The target is a bacterial cupin type-2 domain-containing protein.

Target sequence: MIAYDLSVEQEWNPKRHVEKILDTVEDGDVTVACWEPGQISPNHCHPNATEIYFCFEGGGVMRTPDQTIDVKPGAFIVHPPGELHEYENGPQRSLLFRVRYGDNFSTRIKDWPSQPDYERSTDDREYYPE

Starting minibinder: SSAETIRDYKQDLAGWEEHMELVRQAMARRGAPARERLGKMLKRQERVHAQTRRAYEEFLRELAAQ

Predicted starting complex, target first:
């Protein structure tokens, strides 16, 4: 049995959100992601990994090219490989559980609609089919 | 373009290095068996990082030969 308490594991950083790896399941990492109010995970994707988020406490706004959703406790979100996404935390501290698995965890940081003049690269279009 | 490819390689390598550091930190917080599971992940990550670095170095060599 693998067991953790996300409230016990929480960690905070005033300069950037915290991604605290707790353990592994198969070839994936298991993480508590912790945001102070207003912290943003910059628009990015993982071309070779899937991410699954579950919001345990707090919330904010999750944005992809095609969707924007309000994240609240109980929210369950899957980002398939190559899906660009940005998370903007709301006015409360947030704890999200994350599983990330795949061939590798490379990251592409890209401009986004929350940024003026956002444009997808050719590589991003190939990874994130319309 | 070559500039975009270089940027992508740099982002990949930096992302792997950050992830491996987070795994090392997790290992430092844990005893067995969690430390063993994390250690296997770290070895896998180290292999992928080395493969990516070799591919980047080869790309730079090919570019310089143009």
């Amino acid at each position: 049995m693998i067991a953790y308490d996300l409230s016990v594991e929480q960690e905070w950083n005033p300069k950037r959100h915290v991604e605290k790896i707790l353990d592994t399941v198969e070839d994936g990492d298991v993480t508590v992601a912790c945001w102070e109010p207003g912290q943003i995970s910059p628009n990015h994707c993982h071309p070779n990994a899937t991410e699954i988020y579950f919001c345990f406490e707090g919330g904010g706004v999750m944005r992809t090219p095609d969707q924007t959703i309000d994240v609240k406790p109980g929210a369950f979100i899957v980002h398939p490989p190559g899906e660009l996404h940005e998370y903007e935390n709301g006015p409360q501290r947030s704890l999200l559980f994350r599983v990330r698995y795949g061939d590798n965890f490379s990251t592409r940081i890209k401009d986004w609609p929350s940024q003026p003049d956002y444009e997808r690269s050719t590589d991003d279009r190939e990874y994130y089919p319309e | 373009s070559s500039a975009e490819t270089i940027r992508d390689y740099k982002q990949d390598l930096a992302g792997w290095e950050e992830h491996m550091e987070l795994v090392r930190q997790a290992m430092a917080r844990r005893g067995a068996p969690a430390r063993e599971r994390l250690g296997k992940m770290l070895k896998r990550q180290e292999r992928v990082h080395a493969q990516t670095r070799r591919a980047y170095e080869e790309f730079l060599r090919e570019l310089a030969a143009q």

All structures and effects on binding described here are computed predictions, not measurements.

Trial 1 edits binder Trp16 to Gln. The tryptophan sits in the first helix and packs against Asn104 and Phe105 in a target loop. Predicted affinity is higher, and the variant becomes the running best. Gln16 gives up that packing and hydrogen bonds to target Ser106, which suggests that a polar side chain suits this loop better than a bulky ring.

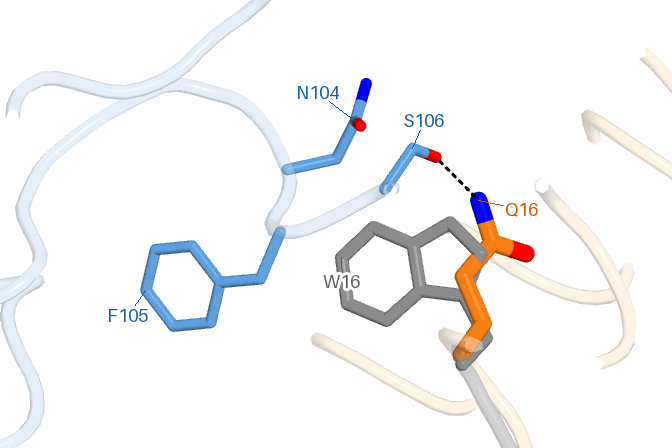
Trp16 to Gln beside target Asn104, Phe105 and Ser106, with the old side chain gray, the new one orange and target residues blue. Dashes in these pictures mark polar contacts in a single prediction; the text follows the consensus of the predictions, so the two can differ.

Trial 2 combines Gly15 to Ser in the binder's first helix with Ala34 to Val in its second. The glycine has no steady contact, and the alanine only grazes target Tyr4 and Asp23. Predicted binding is improved, and both edits are carried forward. Ser15 packs against target Ser106 and Thr107 and hydrogen bonds to the Thr107 backbone, while Val34 rests on target Asp23. Either may help by filling a small gap, even as binder Arg44 loses its hydrogen bonds to the backbone of target Gly102 and Asp103.

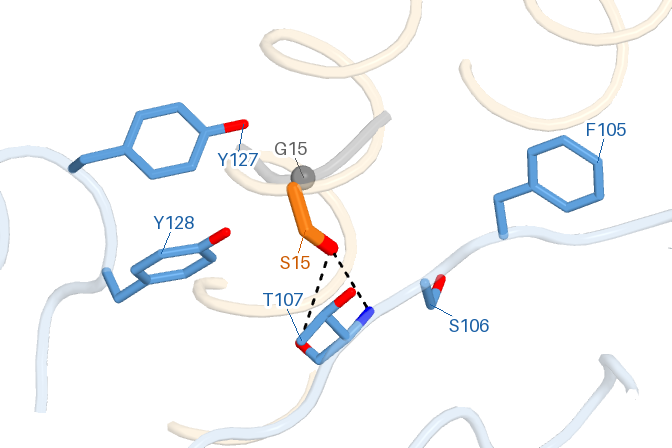
Gly15 to Ser, near target Ser106 and Thr107.

Trial 3 makes Gln11 to Trp, Leu22 to Met, Ala26 to Met and Arg37 to Ser. Gln11 hydrogen bonds to the backbone of target Ile109 and Pro129, Leu22 and Ala26 lie against target Ile21, and Arg37 forms a salt bridge with target Asp23. The variant is expected to be a much weaker binder. Trp11 packs broadly, from target Arg108 to Pro129, but without the hydrogen bonds. Ser37 loses the salt bridge, and binder Arg29 leaves target Lys20 and Ile21. The added bulk apparently cannot make up for these losses.

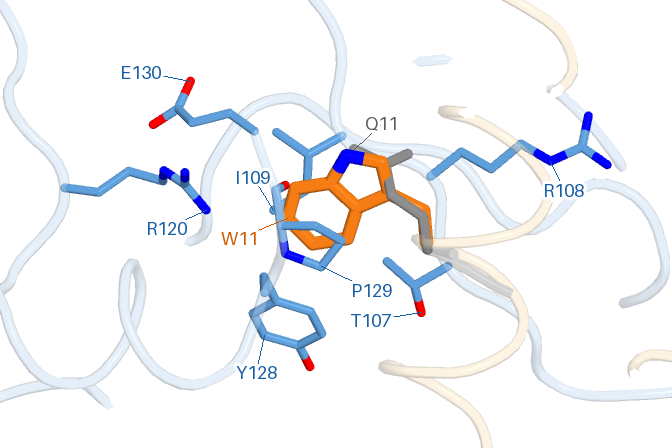
Gln11 to Trp, with target Arg108, Ile109, Tyr128 and Pro129.

Trial 4 tries Gln11 to Leu, Ala14 to Val, Arg29 to Leu and Leu38 to Lys. Besides Gln11's backbone bonds, this involves Ala14 on target Pro129, Arg29's hydrogen bond to the target Ile21 backbone, and Leu38 on target Asp23 and Thr24. Predicted affinity is far lower. The binder cannot be placed reliably, so its new contacts are unknown, although neither leucine side chain could supply the hydrogen bonds of the residue it replaces.

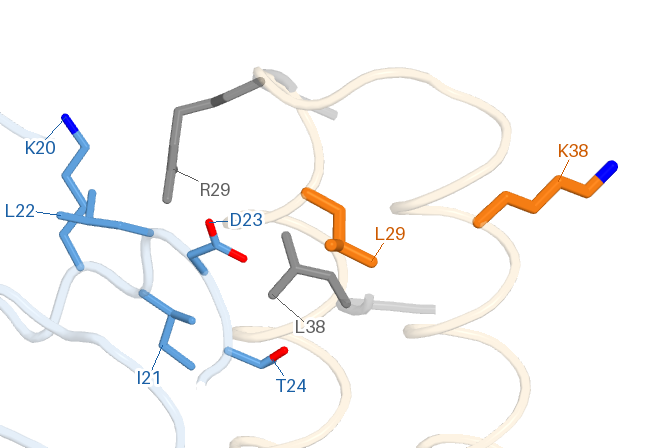
Leu38 to Lys and Arg29 to Leu, overlaid on the earlier pose along target Lys20 to Thr24.

Trial 5 brings Arg30 to Phe, Val34 to Glu, Leu38 to Ile and Val48 to Ile. Arg30, in the binder's loop, packs on target Tyr4 and pairs with target Glu9. Val34 and Leu38 cover target Asp23, and Val48 touches target Asn104. The set is predicted to be strongly deleterious. Phe30 keeps only the packing, Ile38 loses target Thr24, and Glu34 hardly reaches the target. Placing an acid near Asp23 is one plausible cause.

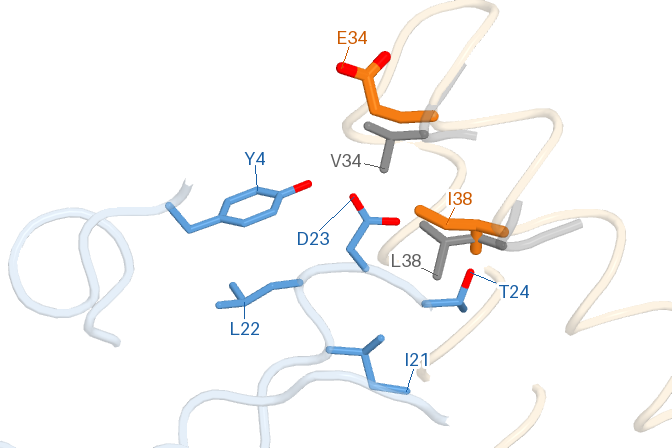
Leu38 to Ile and Val34 to Glu, around target Tyr4, Asp23 and Thr24.

Trial 6 changes Arg7 to Tyr, Asp8 to Arg, Arg29 to Leu and Arg44 to Tyr. Arg7 touches target Glu130, Asp8 pairs with target Arg108, and Arg29 and Arg44 hydrogen bond to the backbone of target Ile21 and Asp27, respectively. Predicted binding is sharply reduced, and no dependable placement emerges. Arg8 would probably repel Arg108, but the Leu29 shared with trial 4 is also a suspect.

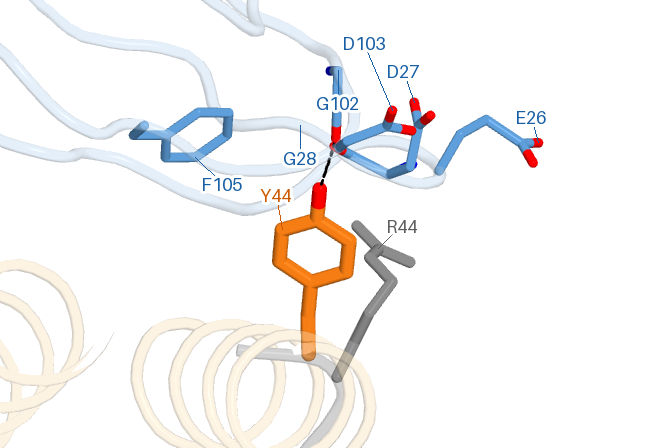
Arg44 to Tyr, near target Asp27, Gly102 and Asp103.

Trial 7 is Ala32 to Gly, at a binder loop position with no steady target contact. The edit is predicted to be roughly neutral and is not kept. Gly32 also stays clear of the target, so the missing methyl group presumably matters little.

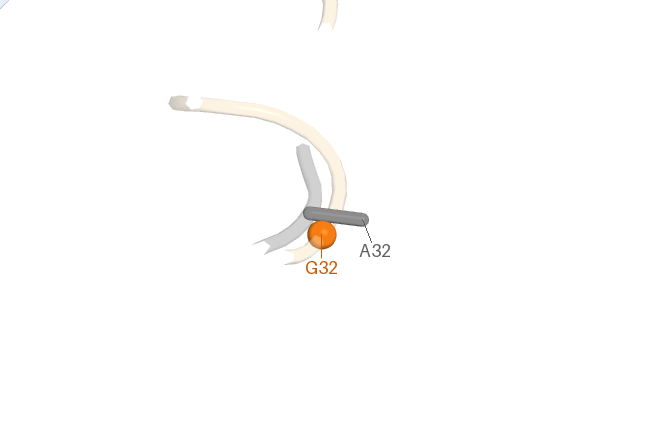
Ala32 to Gly, with no target residue near enough to draw.

Trial 8 groups Ser15 to Asp, Gln16 to Ile, Glu18 to Gln and Arg30 to Ser. Ser15 and Gln16 hydrogen bond to target Thr107 and Ser106. Glu18 pairs with target Arg16 and contacts target Tyr127 and Tyr128, while Arg30 engages target Tyr4 and Glu9. Together the edits are predicted to weaken binding. Asp15 still bonds to Thr107 but loses the serine's packing, and the other new residues make little or no contact. The cost may be spread across this thinner interface.

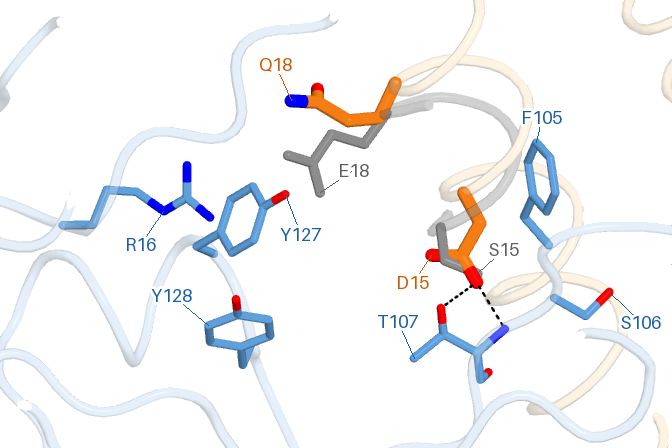
Ser15 to Asp and Glu18 to Gln, with target Arg16, Thr107, Tyr127 and Tyr128.

Trial 9 makes Val34 to Leu and Leu38 to Phe, where both original residues pack on target Asp23 and Leu38 also meets Thr24. A much weaker binder is expected. Leu34 additionally reaches target Ile2, and Phe38 target Ile21, but binder Arg37 loses Ile2 and binder Met41 loses target Phe105. The larger side chains may crowd the second helix away from its best fit.

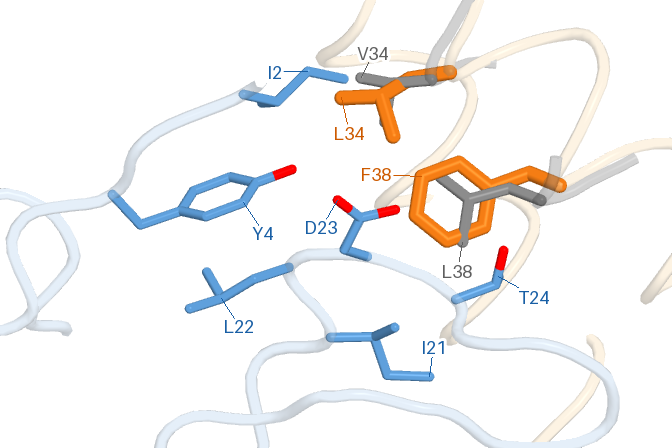
Leu38 to Phe and Val34 to Leu, facing target Ile2, Ile21, Asp23 and Thr24.

Trial 10 tests Gln16 to Asn, Ala26 to Met, Arg44 to Asn and Gln45 to Ile. The original residues contact target Ser106, Ile21, Asp27 and, faintly, Phe105, in that order. Predicted affinity is much lower. Asn16 keeps the hydrogen bond, but Asn44 and Ile45 make no steady contact. Met26 spreads onto target Lys20 while binder His19 and Leu22 lose Ile21, so crowding there could add to the loss at Asp27.

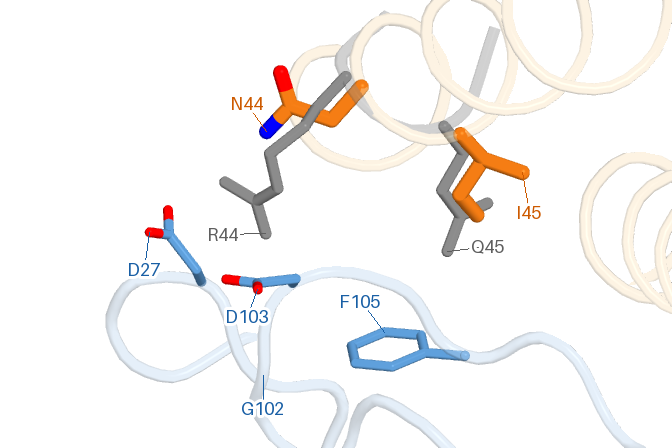
Arg44 to Asn and Gln45 to Ile, near target Asp27 and Phe105.

Trial 11 introduces Lys10 to Arg, Glu18 to Arg, Met20 to Leu and Arg30 to Lys. Lys10 and Met20 have no steady target contact, Glu18 engages target Arg16, Tyr127 and Tyr128, and Arg30 engages target Tyr4 and Glu9. The combination is predicted to strengthen binding and becomes the running best. Arg10 hydrogen bonds to the backbone of target Glu130, and Arg18 bonds to that of Tyr127 while packing on both tyrosines. Lys30 moves to target Leu22, and Leu20 stays out of contact. A better grip on the target's C-terminal stretch may outweigh the lost salt bridges to Arg16 and Glu9.

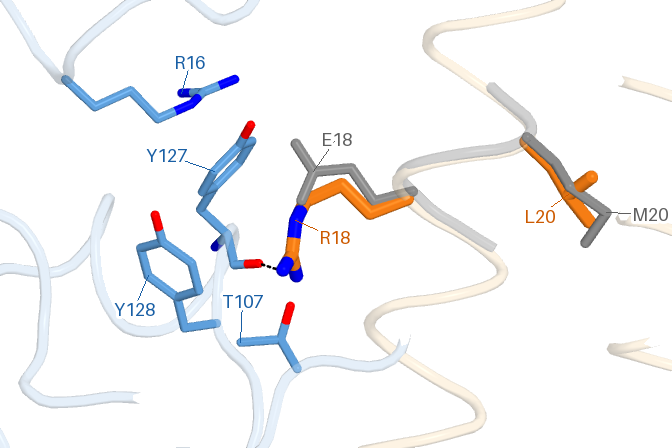
Glu18 to Arg and Met20 to Leu, with target Arg16, Tyr127 and Tyr128.

Trial 12 pairs Arg10 to His with His19 to Val. Arg10 bonds to the target Glu130 backbone, while His19 packs on target Ile21 and Phe105 and hydrogen bonds to target Asp29. The pair is predicted to be highly deleterious. His10 makes no steady contact, and Val19 retains only Phe105. Valine can neither reach as far as histidine nor donate a side-chain hydrogen bond, which probably compounds the loss at position 10.

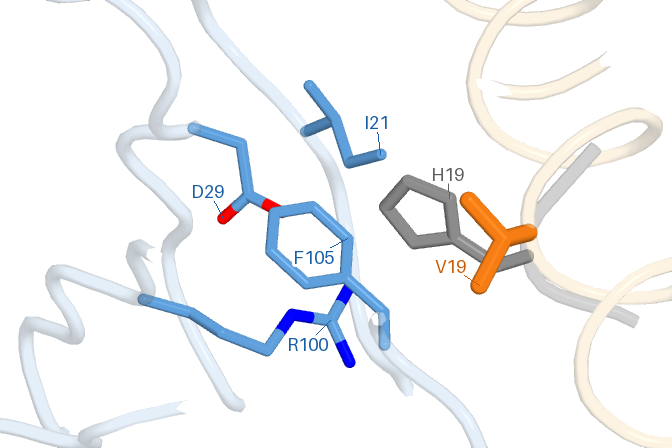
His19 to Val, among target Ile21, Asp29 and Phe105.

Trial 13 changes only Arg10 to Tyr, again replacing the residue bonded to the target Glu130 backbone. Predicted binding is reduced. Tyr10 packs on target Pro129 and Glu130 without that bond. The acidic end of the target seems to prefer a flexible, positively charged donor to an aromatic ring.

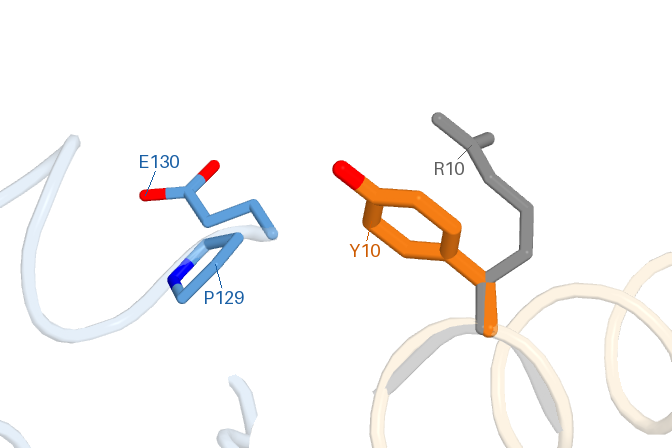
Arg10 to Tyr, beside target Pro129 and Glu130.

Trial 14 makes Leu22 to Val and Arg44 to His. Leu22 lies against target Ile21, and Arg44 now forms a salt bridge with target Asp27. The edits are predicted to weaken binding greatly. Val22 still touches Ile21, and His44 trades the salt bridge for a hydrogen bond to the target Asp103 backbone. Binder Gln16 and Arg29 also lose their hydrogen bonds, suggesting a disturbance beyond the edited sites.

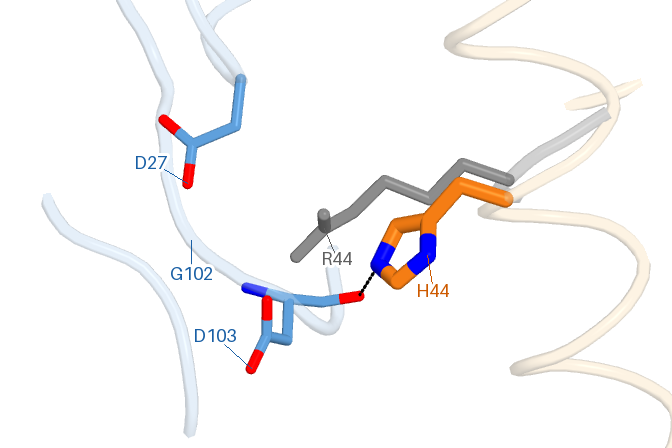
Arg44 to His, with target Asp27, Gly102 and Asp103.

Trial 15 combines Arg7 to Glu, Arg18 to Lys, Ala26 to Phe and Arg44 to Gln. Arg7 and Arg18 bond to the backbone of target Ile109 and Tyr127, Ala26 touches target Ile21, and Arg44 pairs with target Asp27. Predicted affinity is far lower. Glu7, Lys18 and Gln44 merely brush the target. Phe26 packs on target Lys20 and Ile21, while binder Leu22 and Arg29 lose their hold there. As with Met26, bulk may displace neighbors, though the lost arginine contacts could matter as much.

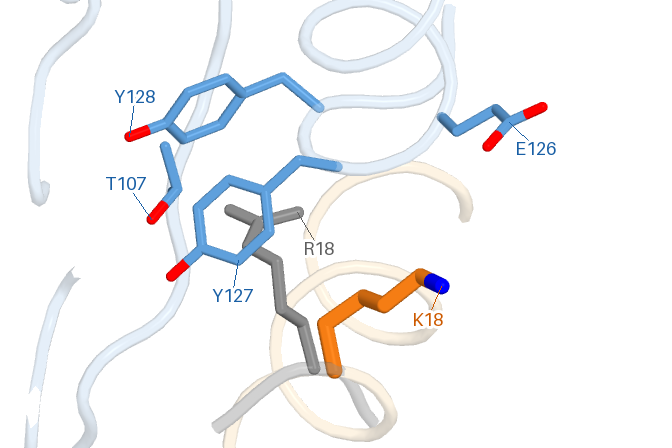
Arg18 to Lys, near target Glu126, Tyr127 and Tyr128.

Trial 16 isolates Arg44 to Leu, at the salt bridge with target Asp27. This variant is expected to be a weaker binder. Leu44 scarcely meets Asp27, and renewed packing of binder Met41 on target Phe105 does not compensate. A long, positive side chain appears to suit this acidic loop.

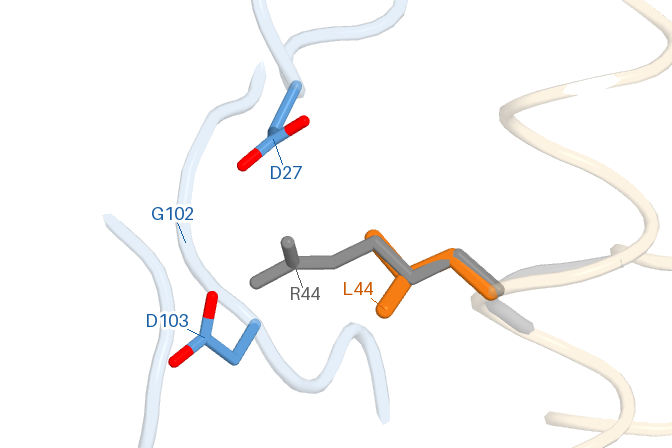
Arg44 to Leu, beside target Asp27, Gly102 and Asp103.

Trial 17 applies Asp8 to Glu, Val23 to Ala, Arg37 to Glu and Met41 to Ile. Asp8 pairs with target Arg108, Val23 grazes target Ile21, Arg37 pairs with target Asp23, and Met41 lies across target Thr24, Gly28 and Asp29. Predicted binding is greatly reduced. Glu8 keeps its salt bridge and adds target Lys110, and Ala23 changes little. The likelier trouble is in the second helix: Glu37 puts like charge near Asp23, Ile41 packs only on target Asp27, and binder Arg44 loses its salt bridge.

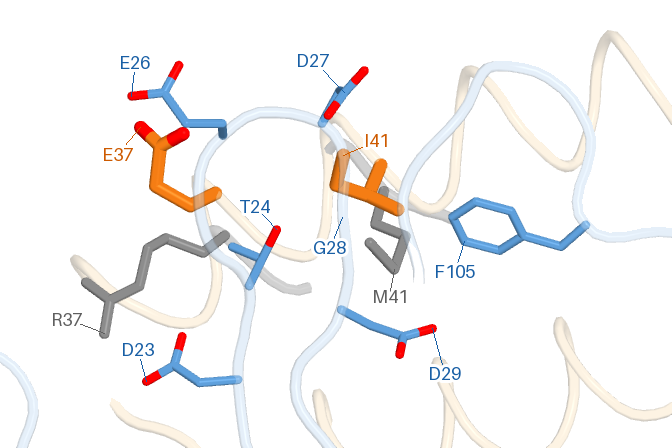
Met41 to Ile and Arg37 to Glu, along target Asp23, Thr24, Asp27, Gly28 and Asp29.

Trial 18 joins Arg18 to Ala with Leu38 to Arg. Arg18 holds target Tyr127 and Tyr128, and Leu38 packs on target Asp23. The predicted effect is strongly deleterious. Ala18 keeps only some packing on Tyr127. Arg38 gains a salt bridge with Asp23, but binder Arg29, Lys30 and Val34 all lose packing. The new charge pair evidently does not offset what is given up.

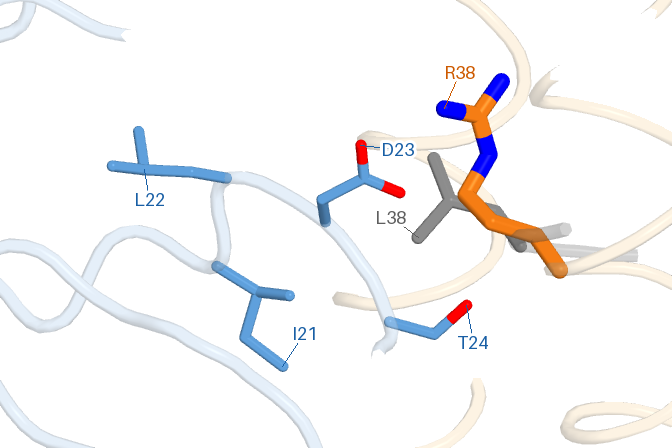
Leu38 to Arg, facing target Ile21, Leu22, Asp23 and Thr24.

Trial 19 is Gln11 to Asn. The glutamine packs on target Ile109 and hydrogen bonds to its backbone. Predicted binding is essentially unchanged, and the edit is not kept. Asn11 packs on target Arg108 and Glu130 instead, so that hydrogen bond seems dispensable with a small polar replacement.

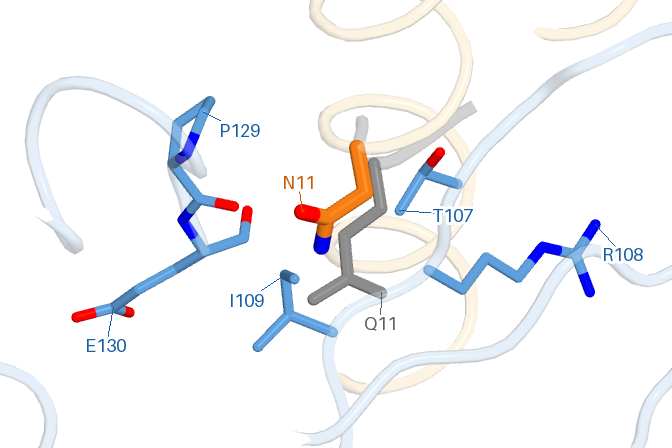
Gln11 to Asn, with target Arg108, Ile109 and Glu130.

The overall best is the design from trial 11, with a confidently modelled interface and far higher predicted affinity than the start. It carries Lys10 to Arg, Gly15 to Ser, Trp16 to Gln, Glu18 to Arg, Met20 to Leu, Arg30 to Lys and Ala34 to Val.

Final sequence: SSAETIRDYRQDLASQERHLELVRQAMARKGAPVRERLGKMLKRQERVHAQTRRAYEEFLRELAAQ

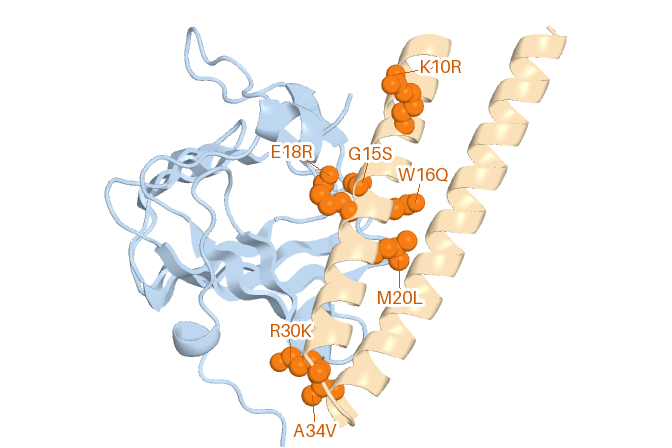
The final complex, with the target pale blue, the binder pale orange and side chains that differ from the start as orange spheres.

The predictions favor a binder that meets this target's loops and exposed backbone with polar side chains. Single edits give the clearest evidence: glutamine over tryptophan at binder position 16, beside target Ser106, and arginine at positions 10 and 44, for target Glu130 and Asp27. Position 11 accepts either glutamine or asparagine, and loop position 32 tolerates glycine.

Grouped edits and modelled contacts suggest the rest. The first helix does best with acids at 8 and 12 facing target Arg108, serine at 15 against target Thr107, arginine at 18 on target Tyr127 and Tyr128, and histidine at 19 bonding to target Asp29. Leucine at 22 and alanine at 26 cover target Ile21, with Arg29 bonding to its backbone. In the second helix, Val34, Leu38 and Met41 provide moderately sized packing surfaces, and Arg37 pairs with target Asp23.

The predictions discourage bulky residues at 26, enlarging 34 and 38 together, acids near target Asp23, a positive charge facing target Arg108, and trading the arginines' polar contacts for packing alone.